Nanobody edits against a Lachnospiraceae DUF6673 domain-containing protein

The target, a DUF6673 domain-containing protein from Lachnospiraceae: MFIWNGEKLAFNFLDADMMKKFNDASKEMWKELGEYEEKNVKDGMMGPEGVANESEIMSRFFDAVFGEGSADKIFTAKHDLTERTKAVKKLYSIRDSQLADHEKRVNELSKLLGAE

The starting nanobody, numbered sequentially along its chain: QVQLVESGGGLVQAGDSLRLSCAASGRTLGINVMAWFRQAPGKEREFVAAIVWDVGVTYYADSVRGRFTISKDNAKNTVNLRMNSLKSEDTAIYYCAAVRFVLPLRLKNRGSYDYWGQGTQVTVSS

A model of the two together, with the target as the first chain:
């Protein structure tokens, strides 16, 4: 479950369809951010246009994972890059927790089967 | 909680090649960017190369582009830095770094990384 500004979005990374959506959206987000910055950002400096463009890239990431219109429901401002960065970081953390829980289940099964 | 251990440093001659490795252990699931930084005597720690794990995109400092190659080995949970055509100015302590998420703009910034190795010395003699 991903929760942001009181909005609750279903998220199970161990669901194959969700895993594919997340992995594909993540790859696209990194590619788009990198391409934008290579063409448009010098010496690590970014102005209002850069903040807007990268915010839109991150909004598309959330729409790709959770469905069209999701970013508009969960975010308070159209182009708040700080909010979006924190939200992406939170979602990655939830994925990590679900993977860690899965590893615990696999280790338990391995002990039952005598494989250590 | 992620532990990073570098290896492969040593003393070499100018023009030689070296391969550094960084082994990651602990709670490594979800680490999305791994990088190499270096610190020469009397200088600040500087970016060398990074790899974005999920997409395989690589970044290099201008001073090493074309000579160094960063790569990953998913099975061993390691990142490698192959350094060719070494120069005396490549002499430094090389540090492995990792973070779960960072914007591409910030991935060359040493402050973006949460986990660091202890470093391995590379010395290039003339």
């Amino acid at each position: 479950m991903f929760i942001w500004n009181g909005e609750k979005l279903a998220f199970n990374f161990l669901d194959a369809d969700m895993m594919k959506k997340f992995n594909d959206a993540s790859k696209e987000m990194w590619k788009e951010l990198g391409e934008y910055e290579e063409k448009n950002v010098k010496d690590g400096m970014m102005g209002p246009e850069g903040v807007a463009n990268e915010s839109e890239i991150m909004s598309r990431f959330f729409d790709a994972v959770f469905g069209e219109g999701s970013a508009d429901k969960i975010f308070t401002a159209k182009h708040d890059l700080t909010e979006r960065t924190k939200a992406v970081k939170k979602l990655y953390s939830i994925r990590d927790s679900q993977l860690a829980d899965h590893e615990k289940r696999v280790n338990e099964l391995s002990k039952l089967l005598g494989a250590e | 909680q992620v532990q990073l251990v570098e290896s492969g440093g040593g003393l070499v001659q100018a023009g030689d090649s070296l391969r550094l490795s960084c082994a990651a252990s602990g709670r490594t699931l979800g680490i999305n960017v791994m990088a190499w930084f270096r610190q020469a005597p009397g200088k600040e720690r500087e970016f060398v190369a990074a790899i974005v794990w999920d997409v395989g995109v690589t970044y290099y400092a201008d001073s090493v582009r074309g000579r160094f190659t960063i790569s990953k080995d998913n099975a061993k949970n390691t990142v490698n830095l192959r350094m060719n055509s070494l120069k005396s100015e490549d002499t430094a302590i090389y540090y492995c770094a990792a973070v779960r998420f960072v914007l591409p703009l910030r991935l060359k910034n040493r402050g973006s990384y949460d986990y660091w190795g202890q470093g391995t010395q590379v010395t290039v003699s003339s």

All structures and binding outcomes here are computational estimates, and none has been measured.

The first variant makes L107->V/K108->L in CDR3 of the starting design, which serves as the template, meaning the best design so far. Neither old residue has a steady hold on the target. In terms of binding, the pair presumably makes the nanobody inferior to the template. The variant has no reliable pose, so contacts cannot explain the loss or assign it to either edit.

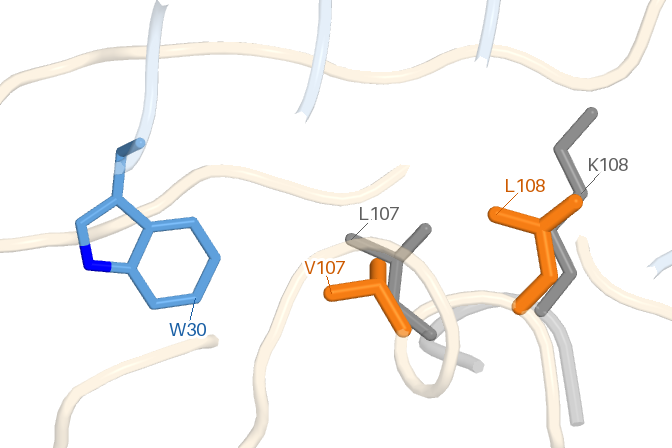
L107->V/K108->L near target W30, with old side chains in gray, new ones in orange and target residues in blue. Here and below, any dashes link polar atoms that lie close in one sampled model; only those that persist from model to model count as bonds in the text.

V55->S/F101->W changes CDR2 and CDR3 together. Binder V55 rests on target K27 and W30, and binder F101 on target V88, K89 and Y92. Relative to the template, the pair is likely detrimental to binding. No dependable pose emerges. Serine gives up nonpolar surface and tryptophan needs more room than phenylalanine, so either could be responsible.

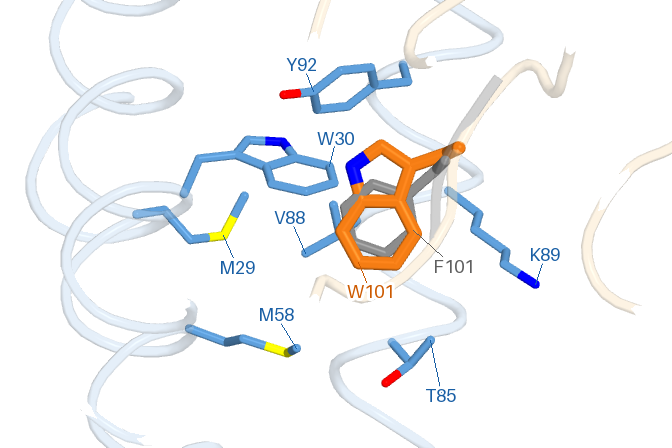
F101->W with target M29, W30, M58, T85, V88, K89 and Y92.

P104->L/R106->K falls within CDR3, where P104 lies against target W30, L33 and G34 and R106 has no regular partner. Swapping in these residues is expected to leave an about equally good binder, and the template stays. L104 touches target L33 and E37, while K106 remains unengaged. Binder R65 gains a salt bridge to target E38 and binder N32 leaves target Y92, changes that may roughly cancel.

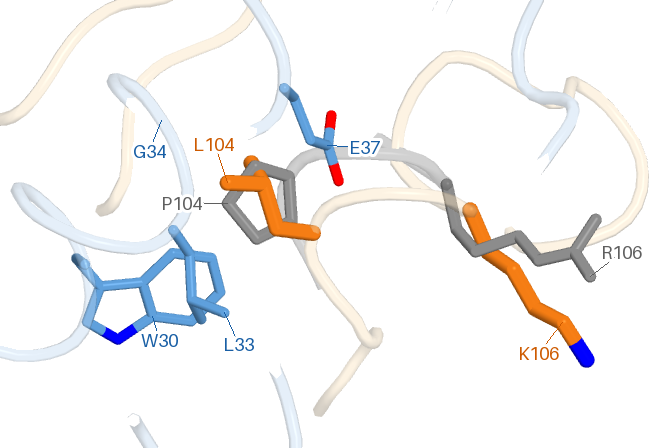
P104->L/R106->K with target W30, L33, G34 and E37.

G30->N/P104->R replaces the same proline along with a CDR1 glycine that only grazes target D96. For binding, this presumably puts the variant on par with the template, which is kept. Binder N30 still just brushes D96, R104 finds no lasting partner, and the pose shifts. Binder V57 and Y59 reach target W30 and G34 respectively, but L29 and N32 lose their packing, L105 loses its backbone hydrogen bond to target E37, and binder D62 nears the like-charged target E38. The new pose seems to be an even trade.

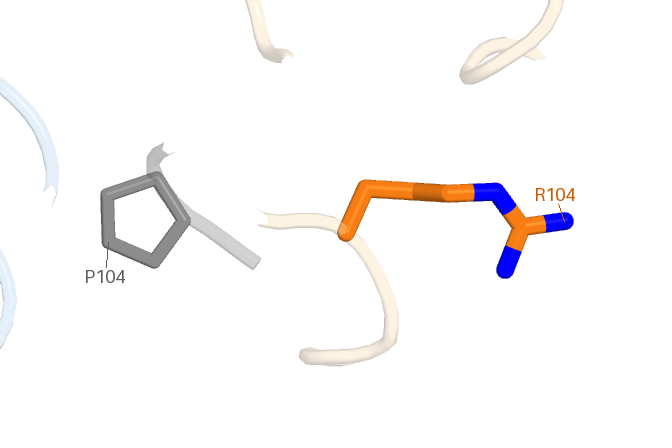
P104->R with the old binder laid onto the new pose and no target residue close enough to draw.

G111->A adds a methyl group at a CDR3 position with no steady target contact. The edit is likely neutral for binding and is not carried forward. A111 also stays off the target, which probably explains the tolerance. Gains elsewhere, such as binder Y59 on target W30, come with losses, such as binder L103 leaving target M58.

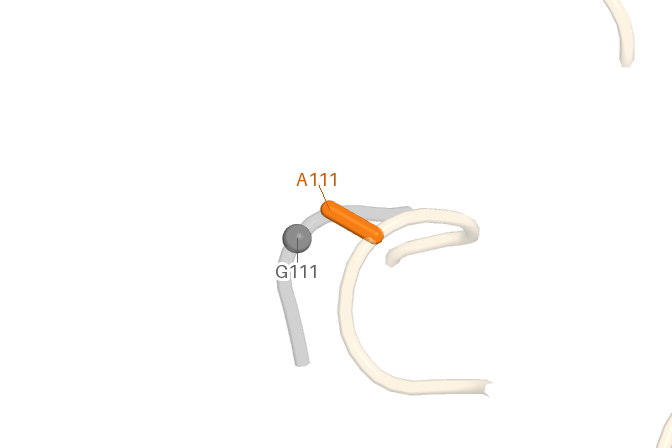
G111->A, with no target residue close enough to draw.

P104->G/L107->V removes the proline ring from target W30, L33 and G34 and shortens the unengaged CDR3 leucine. The swap is predicted to leave a much stronger binder, and this variant becomes the template. G104 only skims target W30, L33 and E37, but binder V107, L103 and Y59 all now press on W30, and L103 also reaches target V88. Some packing on target Y92, M58 and V41 is lost. Glycine, with no side chain and a permissive backbone, plausibly lets the loop close around the large indole of W30. L107->V gave no gain alongside K108->L, so its effect may depend on its neighbors, and the credit here belongs to the pair.

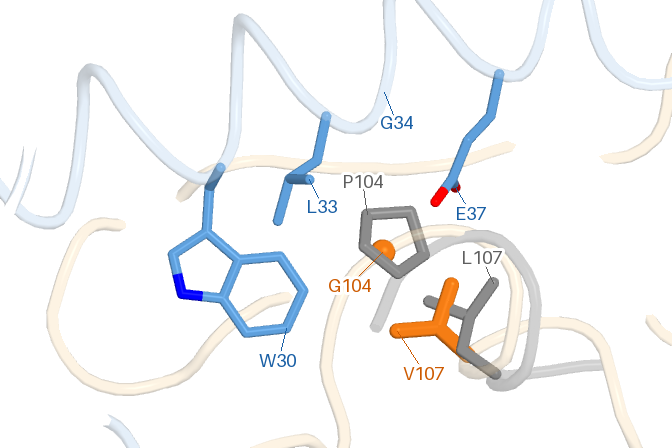
P104->G/L107->V with target W30, L33, G34 and E37.

V52->F/V55->E alters CDR2, where V52 sits on target W30 and V55 now lies on target S26 and K27. In binding terms, the pair presumably makes the nanobody far inferior to the template. It cannot be placed on the target with confidence. Phenylalanine may crowd W30, and glutamate, although it could in principle pair with K27, puts a charge where a compact nonpolar group fitted.

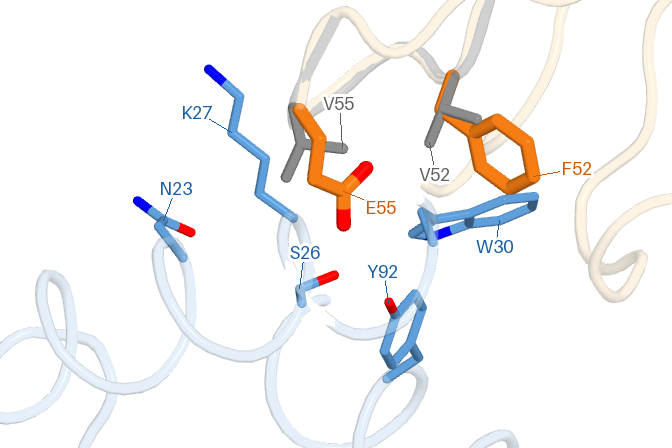
V52->F/V55->E laid onto the earlier pose, with target N23, S26, K27, W30 and Y92.

L29->D/Y59->D introduces acids into CDR1 and CDR2. In the template, L29 touches target A100, while Y59 lies against target W30 and hydrogen bonds to its backbone. The pair is likely very detrimental to binding, and it yields no trustworthy pose. Aspartate is too short and polar to stand in for either residue, and target D96 and E103 near binder position 29 may repel it.

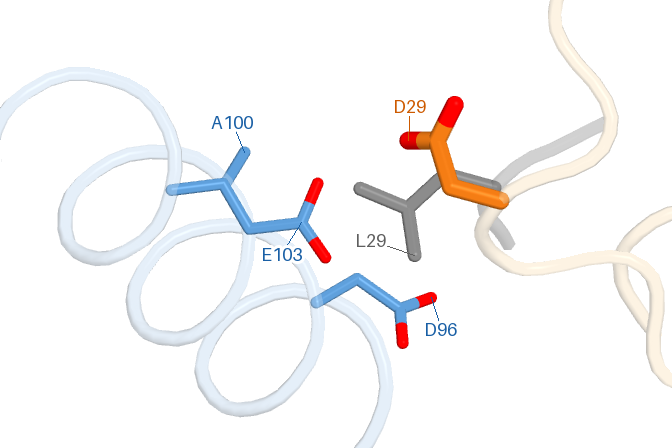
L29->D with target D96, A100 and E103.

V52->W/V55->D returns to the CDR2 valines, the first on target W30 and the second on target S26 and K27. Swapping these in is expected to leave a much weaker binder. Again no convincing pose appears. An aromatic at 52 combined with an acid at 55 thus fares badly in both forms tried, which suggests that this loop needs small nonpolar side chains, though neither position is tested alone.

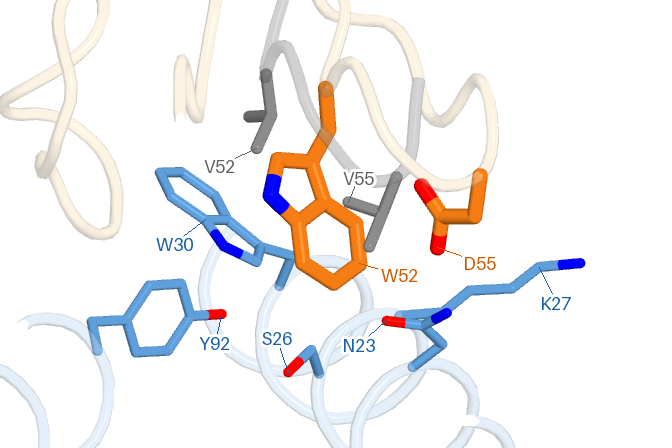
V52->W/V55->D with target N23, S26, K27, W30 and Y92.

N32->L changes a CDR1 asparagine that makes only glancing contact with target W30 and Y92. For binding the target, it presumably makes the nanobody superior to the template, and it is carried forward. L32 packs against both aromatic rings, while binder V55 lets go of target S26 and binder F101 of target Y92. Leucine is close to asparagine in size, so the gain probably comes from offering these rings a nonpolar surface in place of an amide that prefers water.

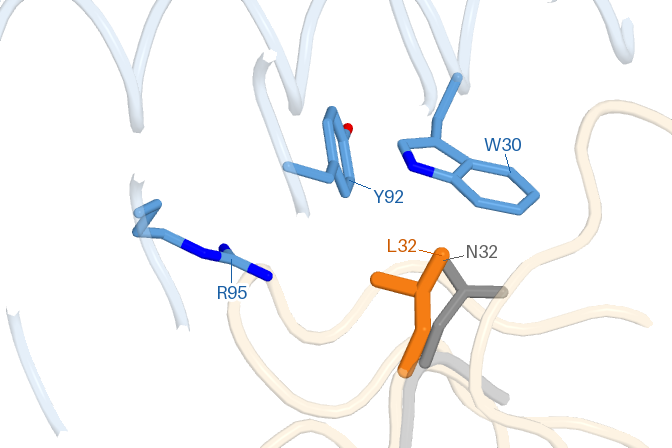
N32->L with target W30, Y92 and R95.

V57->M/G104->S lengthens a CDR2 valine that rests on target W30 and adds a side chain to the glycine skimming target W30, L33 and E37. Relative to the template, the pair is likely to be strongly detrimental to binding. M57 moves to target K31, and S104 touches W30 and hydrogen bonds to E37. However, binder Y59 loses its hydrogen bond to the W30 backbone, and binder L103 leaves target W30 and V88 for T85. The new polar contact apparently cannot make up for a looser grip on W30, whichever edit causes it.

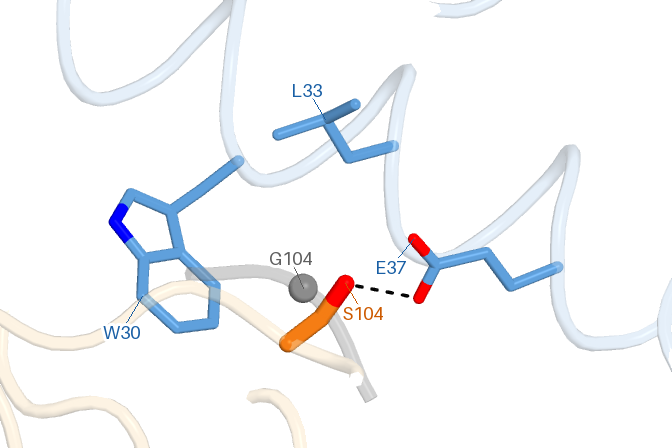
G104->S with target W30, L33 and E37.

Y59->W/G104->H enlarges both the tyrosine that packs and hydrogen bonds at target W30 and the lightly touching CDR3 glycine. The swap is predicted to leave a far weaker binder. W59 still lies on W30 but lacks the hydrogen bond, and H104 ends up at target L81. Binder L103 leaves W30, and binder L105 loses its packing and backbone hydrogen bond with target E37, although binder R106 forms a salt bridge there. Displacement of CDR3 and loss of the tyrosine hydroxyl may both contribute.

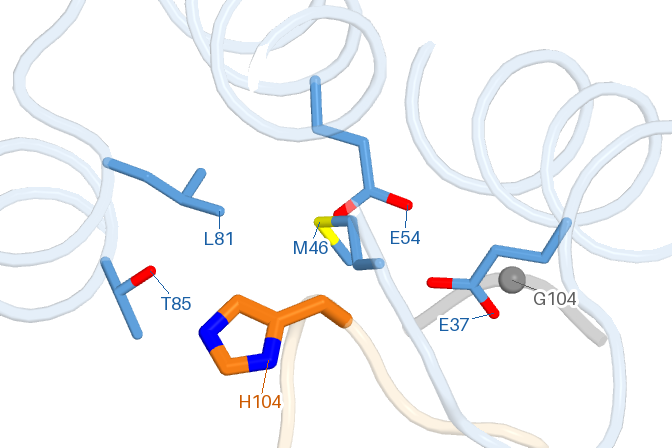
G104->H with the old binder laid onto the new pose, showing target E37, M46, E54, L81 and T85.

D54->Q/V107->I edits a CDR2 aspartate that forms a salt bridge with target R95 and the CDR3 valine on target W30. In terms of binding, the result is presumably inferior to the template. Q54 merely leans on R95, while I107 stays on W30. Binder V33 loses W30 and binder V55 regains target S26. The missing charge pair is the simplest explanation, though the extra bulk of isoleucine could also matter.

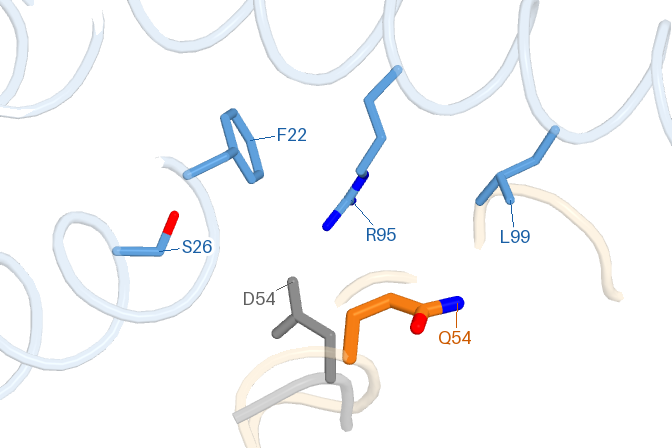
D54->Q with target F22, S26, R95 and L99.

F101->V shrinks the CDR3 residue that covers target V88 and K89. This edit alone is likely very detrimental to binding, and the variant has no reliable pose. Valine is probably too short to span that patch, so being nonpolar is not enough. Tryptophan also fared poorly here, albeit together with V55->S, which is consistent with a site suited to phenylalanine.

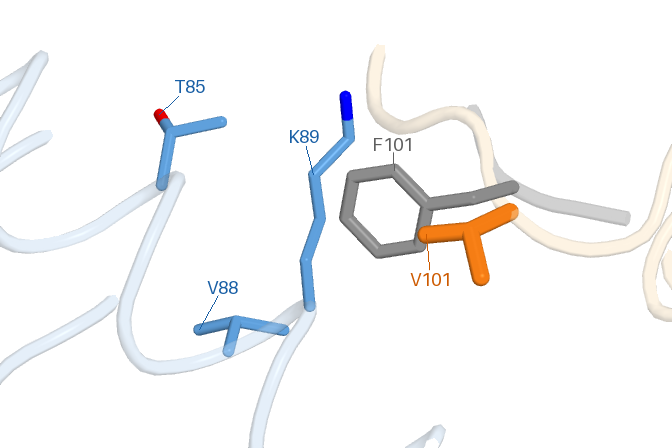
F101->V with target T85, V88 and K89.

G104->Q changes only the glycine that brushes target W30, L33 and E37. Swapping in glutamine is expected to leave a much weaker binder. Q104 settles at target L81, and binder L105 loses its packing on target E37 and E38 and its backbone hydrogen bond to E37, which binder R106 now touches instead. This isolates position 104 and suggests that the template's loop arrangement leaves little room for a side chain there. Leucine and arginine were tolerated in place of proline, but in a design that had yet to adopt this arrangement.

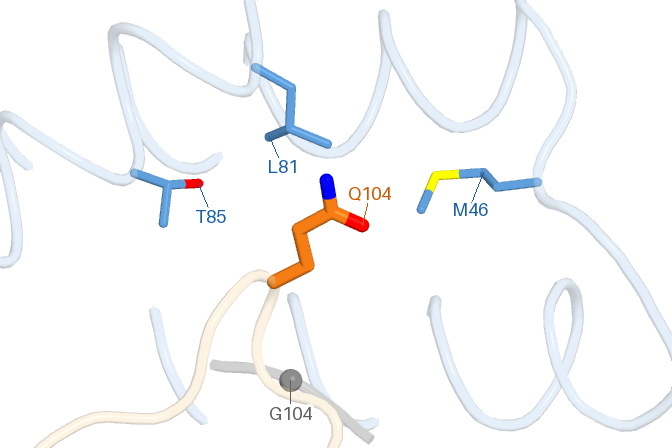
G104->Q with the old binder laid onto the new pose, showing target M46, L81 and T85.

G30->L/Y59->K replaces the CDR1 glycine grazing target D96 and the CDR2 tyrosine that lies on target W30 and bonds to its backbone. For binding, the pair presumably makes the nanobody far inferior to the template. Binder L30 packs on D96, and K59 touches W30 and forms a salt bridge with target E37. Binder F101 and L105 add contacts too. But the tyrosine's hydrogen bond is gone, binder L32 and V33 come off W30, and binder L29 leaves target A100. Loosening CDR1 and the hold on W30 seems to outweigh the additions.

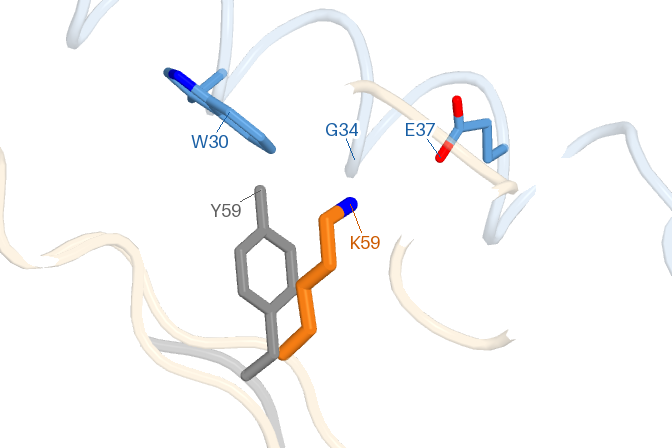
Y59->K with target W30, G34 and E37.

L32->G strips away the CDR1 side chain that lies against target W30 and Y92. Relative to the template, it is likely detrimental to binding. G32 has no lasting target contact. Binder V55 picks up target S26 and W30 and binder F101 returns to target Y92, apparently without compensating. Leucine's predicted advantage over both glycine and asparagine points to a need for nonpolar bulk here.

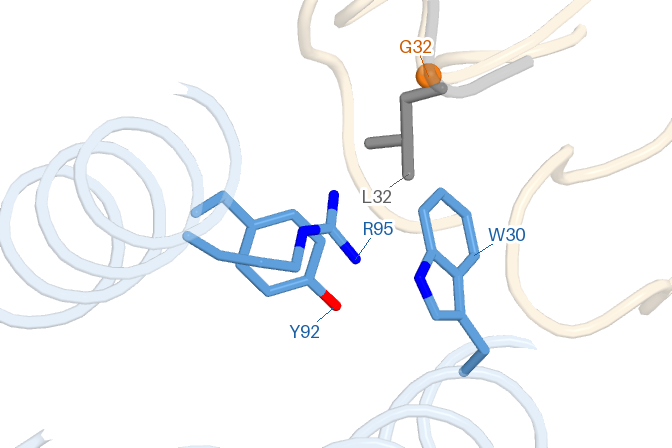
L32->G with target W30, Y92 and R95.

The best design overall carries N32->L/P104->G/L107->V and is predicted to bind far better than the start, though its modelled interface is only moderately confident.

Its sequence: QVQLVESGGGLVQAGDSLRLSCAASGRTLGILVMAWFRQAPGKEREFVAAIVWDVGVTYYADSVRGRFTISKDNAKNTVNLRMNSLKSEDTAIYYCAAVRFVLGLRVKNRGSYDYWGQGTQVTVSS

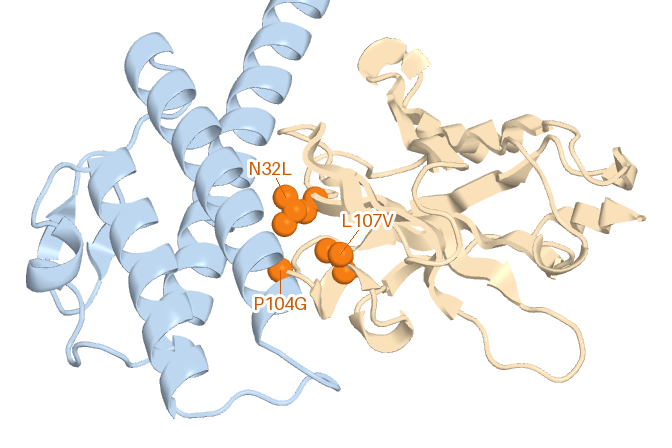
The whole final complex, with the target in pale blue, the binder in pale orange and side chains that differ from the start as orange spheres.

On this helical face of the target, the predictions favor a binder that surrounds target W30 with nonpolar side chains, here binder L32, V33, V52, V57, Y59, L103 and V107. Leucine at binder position 32 also reaches target Y92, and tyrosine at 59 adds a hydrogen bond to the W30 backbone. Phenylalanine at 101 suits target V88 and K89. Glycine at 104 appears to let binder L105 lie along target G34, E37 and E38 and keep its backbone hydrogen bond to E37. Around this core, binder L29 and V55 rest on target A100 and K27, while binder D54 pairs with target R95 and binder K108 with target E38.

The clearest things to avoid, each predicted from an edit made alone, are glutamine at binder position 104, valine at 101 and glycine at 32. Paired edits argue less directly against other side chains at 104, aromatics at 52, polar or acidic residues at 55, an acid at 29, lengthening V57, and replacing Y59, D54 or K108. The predictions do not favor gaining a hydrogen bond or salt bridge at the expense of the packing around target W30.